Minibinder replacements against a bacterial fructose phosphotransferase

The target was bacterial protein-N(pi)-phosphohistidine--D-fructose phosphotransferase.

Target sequence: MNIVAVTACPTGIAHTYMAAERLEKAARRLGHTIKVETQGAMGIENELSADDIAHADVVILAAGIAVRNRDRFEGMRIVEVPVQDAIKDPERVVAGLGT

Starting binder: SEEVREELEELKEQAKELRKELKEVAEKYGKNNEKDREFYEILLELLNEYYRLLVSAEDLSDEELEEKLELLVMEHEEFVEIIEDWVEEQEENQ

All structures and binding effects described here were computed, and none was measured.

Mutant 1. Phe39Leu and Leu46His, both in binder helix 2, were predicted to impair binding. In the parent, Phe39 lay against target Met18, Arg22 and Ile87, and Leu46 against target Tyr17 and Met18. The mutant could not be placed reliably, but a smaller side chain and a more polar one may have covered this largely nonpolar patch less well.

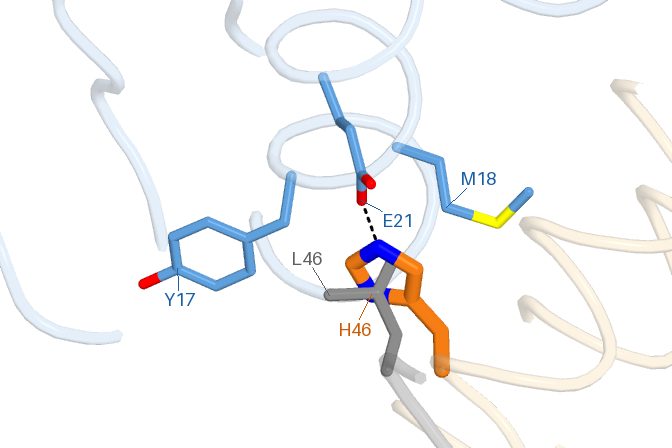
Leu46His near target Tyr17, Met18 and Glu21, with the old side chain gray, the new one orange and target residues blue. The close-ups each come from a single predicted structure, whose polar contacts are dashed; the text goes by what most predictions agree on, which may be fewer bonds.

Mutant 2. Phe39Trp, Ile42Glu, Leu46Tyr and Ile82Val were predicted to impair binding severely, and no dependable complex emerged. Ile42 had nestled among target Met18, Glu21, Arg22 and Lys25, so glutamate there risked burying a charge next to another acid. Larger rings at 39 and 46 may have added crowding, and valine offered less reach toward target Ala14 and His15.

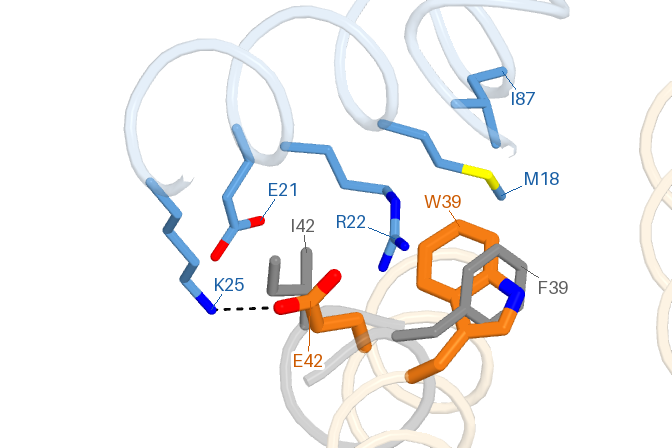
Ile42Glu and Phe39Trp with target Met18, Glu21, Arg22, Lys25 and Ile87.

Mutant 3. Combining Phe39Met with Ile82Tyr was predicted to impair binding greatly. Ile82, in helix 3, had rested on target Ala14 and His15, where tyrosine may have been too bulky, while flexible methionine gave up the flat ring at 39. The binding arrangement was too uncertain to check either idea.

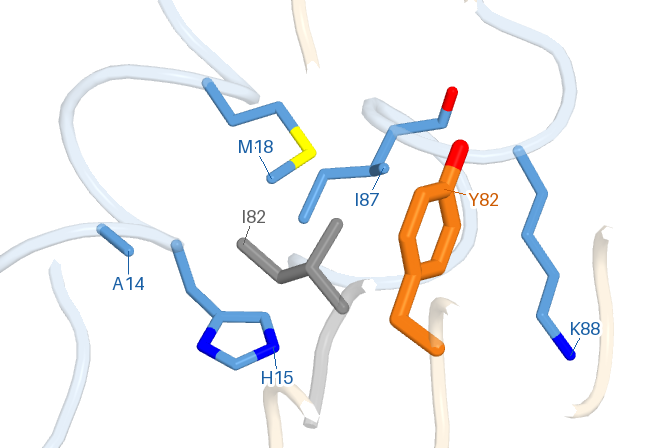
Ile82Tyr with target Ala14, His15, Met18, Ile87 and Lys88.

Mutant 4. Lys35Asn with Glu78Gln was predicted to improve binding, and this became the parent. Position 35 traded a salt bridge with target Asp89 for a hydrogen bond to target Arg22. Gln78 kept the backbone bond to target His15, lost the one to Ala14 and added a bond to the His15 side chain. Binder Glu75 also gained bonds to target Thr11 and Ile13. An amide, which both donates and accepts hydrogen bonds, may have suited this loop and helix junction better than an acid.

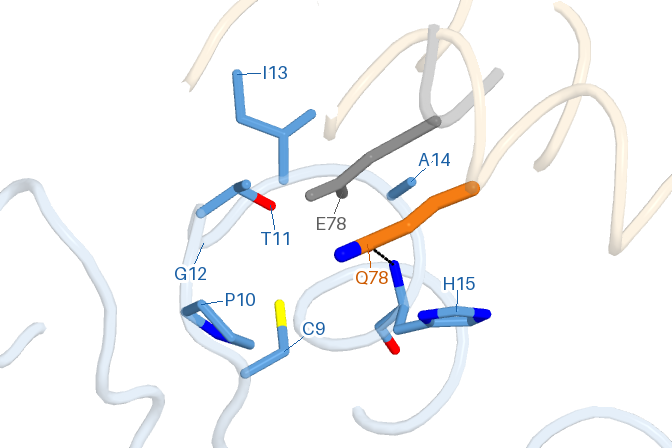
Glu78Gln beside target residues Cys9 through His15.

Mutant 5. Asn35Asp, Glu38Trp, Ile42Tyr and Gln78Asn were predicted to impair binding sharply. Tryptophan could not supply the salt bridges Glu38 had made with target Arg22 and Arg29, and the shorter Asn78 may have fallen short of target His15. Tyr42 added bulk, and Asp35 added charge near target Arg22. With no credible placement, their shares remained unknown.

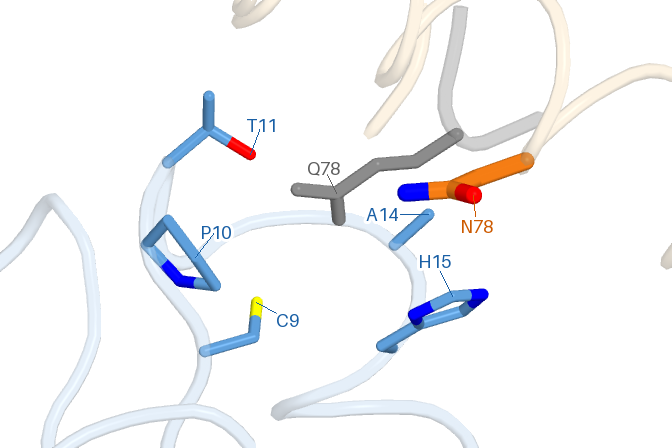
Gln78Asn with target Cys9, Pro10, Thr11, Ala14 and His15.

Mutant 6. The helix 3 pair Leu71Gln and Glu75Met was predicted to impair binding. Leu71 had sat against target Ala41, which Gln71 only grazed. Met75 still touched target Ile13 but lost Glu75's hydrogen bonds to target Thr11 and the backbone of Ile13 and Ala14. The pair seemed to put polarity where packing was useful and remove it where the loop offered bonds.

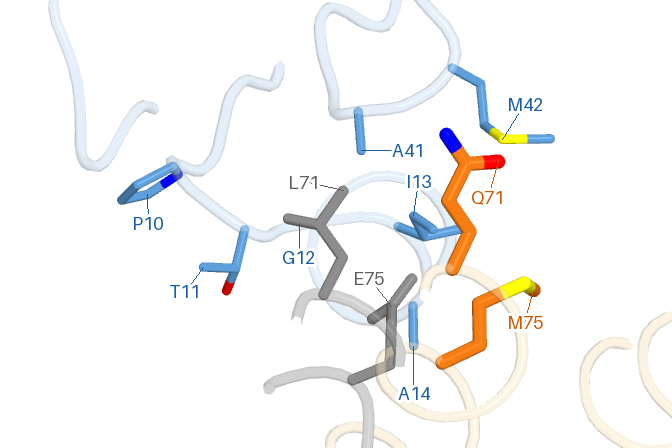
Glu75Met and Leu71Gln with target Thr11, Ile13, Ala14, Ala41 and Met42.

Mutant 7. Leu46His, this time with Glu81Arg, was predicted to impair binding. His46 retained contact with target Tyr17 and Met18 and added a hydrogen bond to target Glu21, while position 81 lost its marginal contact with target His15. Binder Glu45 now lay close to the like-charged target Glu21, and binder Glu75 let go of target Thr11. These costs, or partial burial of a polar ring, may have outweighed the new bond.

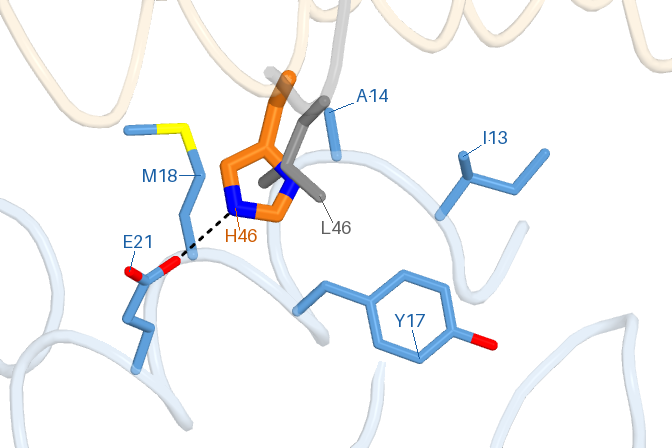
Leu46His with target Ile13, Ala14, Tyr17, Met18 and Glu21.

Mutant 8. Leu46Tyr together with Glu75Arg was predicted to impair binding heavily and left the complex poorly defined. Arginine could not accept the backbone hydrogen bonds that Glu75 had taken from target Ile13 and Ala14. Tyrosine may also have fitted poorly where leucine had met target Tyr17 and Met18.

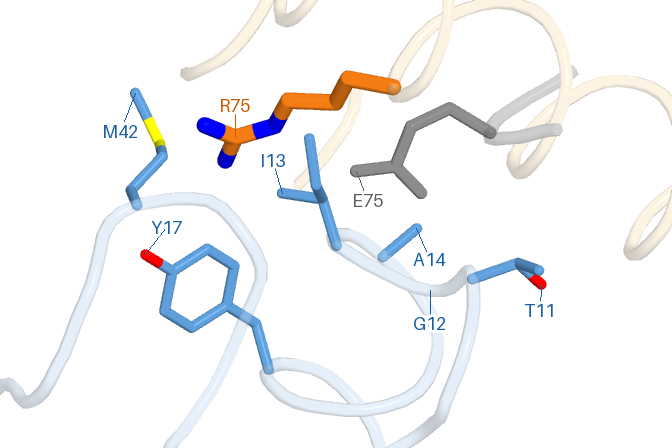
Glu75Arg with target Thr11 through Ala14, Tyr17 and Met42.

Mutant 9. Ile42Val, Leu53Met, Met74Asn and Glu75Thr were predicted to improve binding, and all four were carried forward. Val42 kept all of isoleucine's partners, and Met53 settled onto target Ile13, which leucine had only brushed. Asn74 stayed against target Thr11 and added a bond to its backbone. Thr75 made fewer contacts than glutamate but still touched target Ile13 and bonded to its backbone. Small neutral polar groups appeared to suit this loop, though no replacement was tested alone.

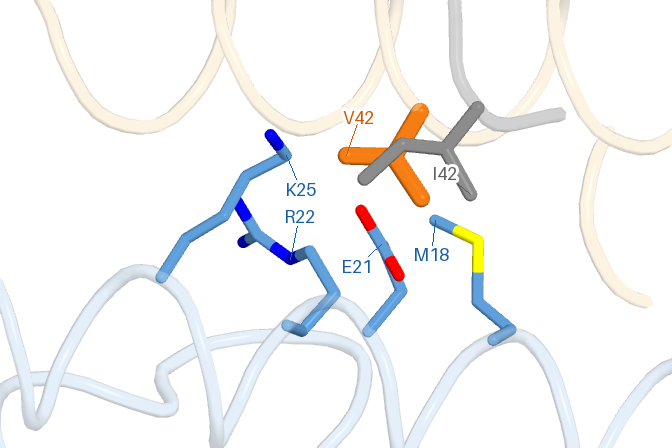
Ile42Val with target Met18, Glu21, Arg22 and Lys25.

Mutant 10. Leu71Glu plus Ile82Leu was predicted to impair binding. Glu71 kept contact with target Ala41 but lost Met42, and brought a charge to a nonpolar spot. Leu82 exchanged target Ala14 for Ile87 while staying on His15, and binder Gln78 lost its bond to the His15 side chain. The altered branching at 82 may have disturbed the fit there.

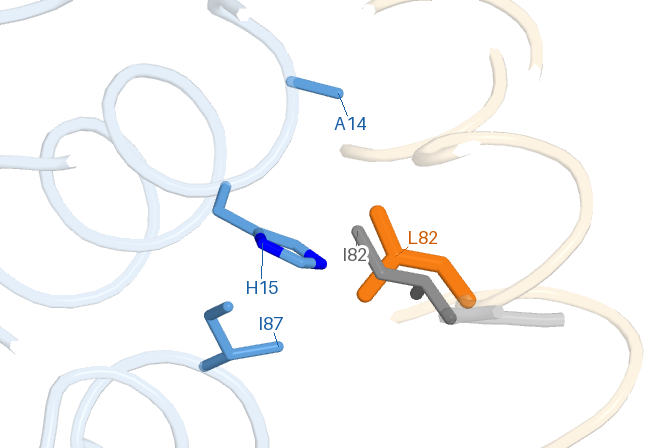
Ile82Leu with target Ala14, His15 and Ile87.

Mutant 11. Asp36Ala and Glu89Asp were predicted to improve binding and entered the parent. Position 36 had no stable target contact before or after, and binder Asp89 preserved glutamate's salt bridge with target Lys88. Binder Trp86 gained contact with that lysine and binder Glu38 with target Arg22, but other contacts disappeared, so the interface gave no clear explanation.

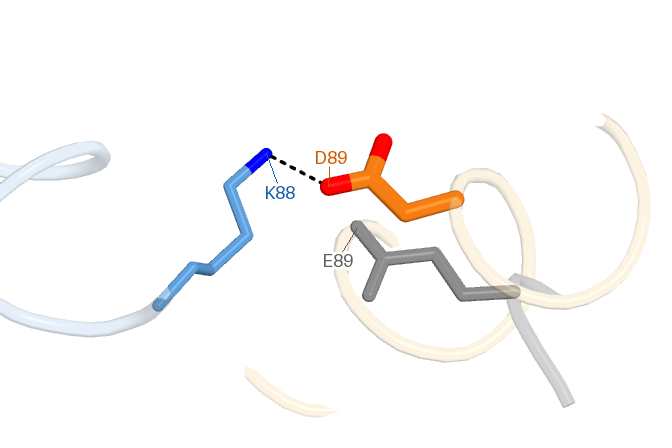
Binder Glu89Asp beside target Lys88.

Mutant 12. Glu38Tyr, Leu46Ile and Glu81Ala were predicted to impair binding markedly, with no trustworthy complex to inspect. Tyr38 removed the charge that had paired with target Arg22 and Arg29, and β-branched Ile46 may have fitted target Tyr17 and Met18 less well. Glu81 had only skimmed target His15, making it a less likely cause.

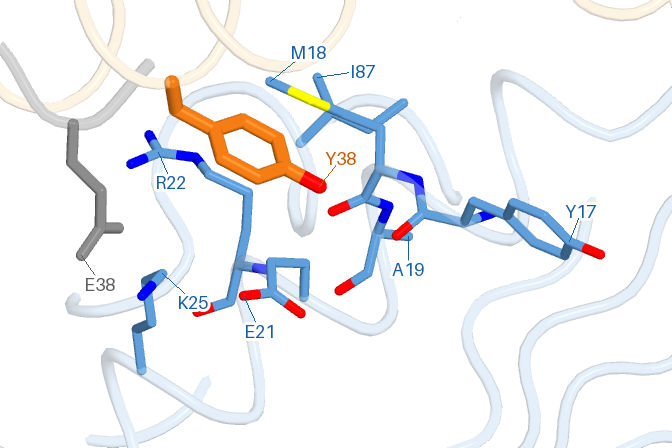
Glu38Tyr, laid onto the parent's pose, with target Glu21, Arg22, Lys25 and nearby residues.

Mutant 13. Two conservative replacements, Glu38Asp and Thr75Val, were predicted to impair binding. Asp38 held both arginine salt bridges but no longer lay against target Lys25. Val75 still touched target Ile13 but lacked the hydroxyl that had bonded to its backbone, and binder Met53 lost contact with Ile13. Length at 38, hydrogen bonding at 75, or both probably mattered.

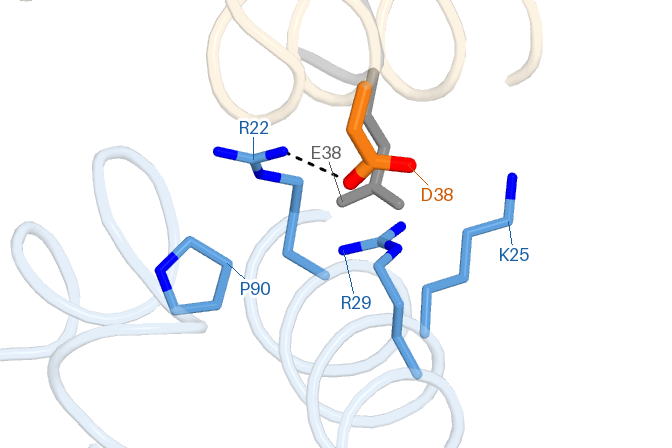
Glu38Asp with target Arg22, Lys25, Arg29 and Pro90.

Mutant 14. Glu38Met with Gln78His was predicted to impair binding strongly, and the binder's position was unresolved. Methionine offered length at 38 without the charge. The parent's Gln78 bonded to target Thr11 and the backbone of Ile13, Ala14 and His15, a network that a rigid ring was unlikely to reproduce.

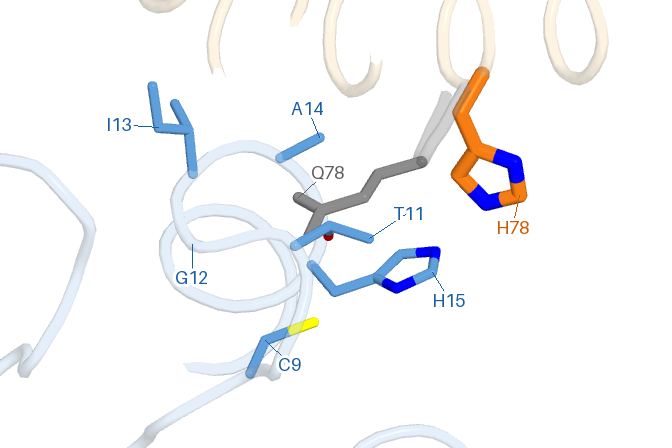
Gln78His with target Cys9 and Thr11 through His15.

Mutant 15. Ala15Gln, Glu45Lys and Leu71Met were predicted to improve binding, giving a new parent. Glu45 had made no lasting target contact, whereas Lys45 lay against target Glu21 and formed a salt bridge with it. Met71 touched target Ala41 as leucine had, and binder position 15, in helix 1, stayed outside the interface. The new charge pair was the likeliest contributor, although it was not isolated.

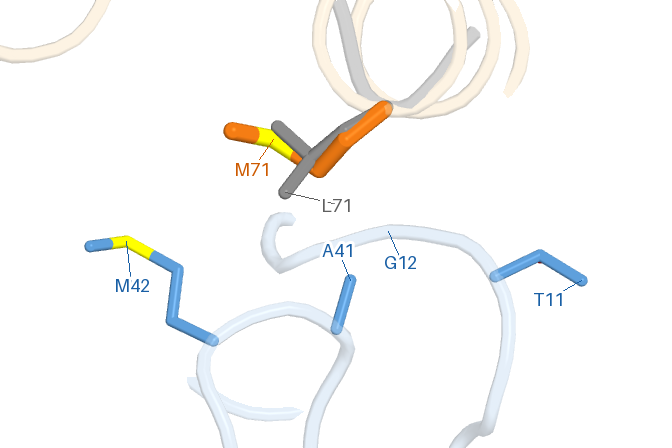
Leu71Met with target Thr11, Gly12, Ala41 and Met42.

Mutant 16. Glu38Lys and Phe79Tyr were predicted to impair binding by a wide margin. Lys38 found a salt bridge with target Glu91, but lost those with Arg22 and Arg29 and put its positive charge close to Arg29. Tyr79 touched target Ala14 just as phenylalanine had. The contacts pointed to the charge reversal, though a cost from the added hydroxyl could not be excluded.

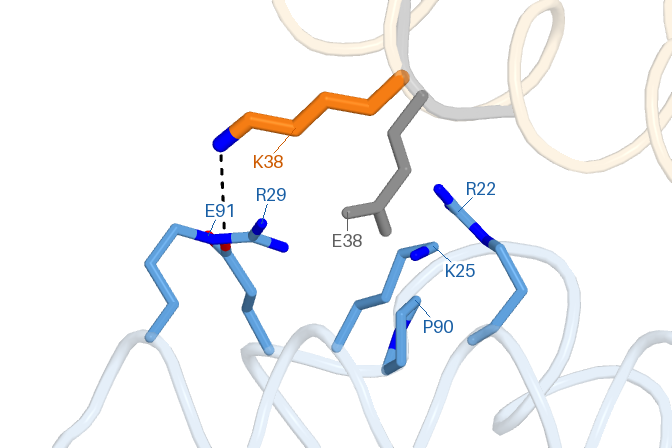
Glu38Lys with target Arg22, Lys25, Arg29, Pro90 and Glu91.

The best design was mutant 15, which accumulated the replacements of mutants 4, 9, 11 and 15. It had a confidently modelled interface and was predicted to bind far better than the starting binder.

Final binder: SEEVREELEELKEQQKELRKELKEVAEKYGKNNENAREFYEVLLKLLNEYYRMLVSAEDLSDEELEEKLEMLVNTHEQFVEIIEDWVEDQEENQ

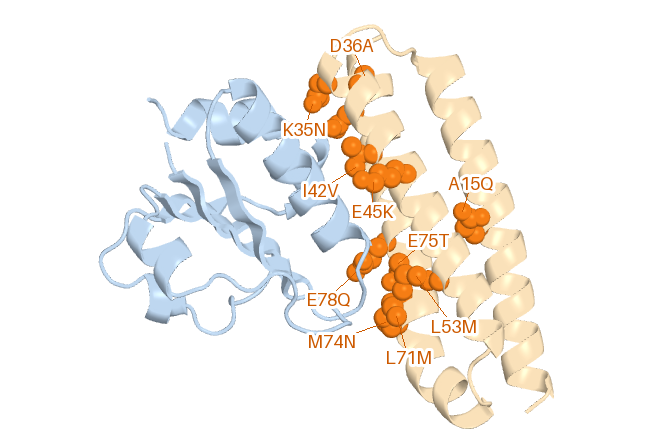
The final complex, with the target pale blue, the binder pale orange and side chains that differ from the start as orange spheres.

The predictions favored three features, each inferred from replacements made in combination. The first was a fitted nonpolar surface. Binder Phe39, Val42, Leu43, Leu46 and Ile82 surrounded target Met18, with Phe79 on target Ala14, Met53 on Ile13 and Met71 on Ala41. Position 42 took isoleucine or valine, and 71 took leucine or methionine.

The second was neutral hydrogen bonding. Binder Asn74, Thr75 and Gln78 engaged the target from Thr11 to His15, largely through its backbone, while binder Asn35 bonded to target Arg22 and the Lys88 backbone.

The third was matched charge. Binder Glu38 paired with target Arg22 and Arg29, binder Lys45 with target Glu21, and binder Asp89 with target Lys88, which binder Trp86 also touched.

The predictions disfavored every mutant that replaced Phe39, Leu46, Ile82 or Gln78, or that shortened, neutralized or reversed Glu38. They also argued against an acid or large ring at 42, a polar side chain at 71, and a nonpolar or positive one at 75.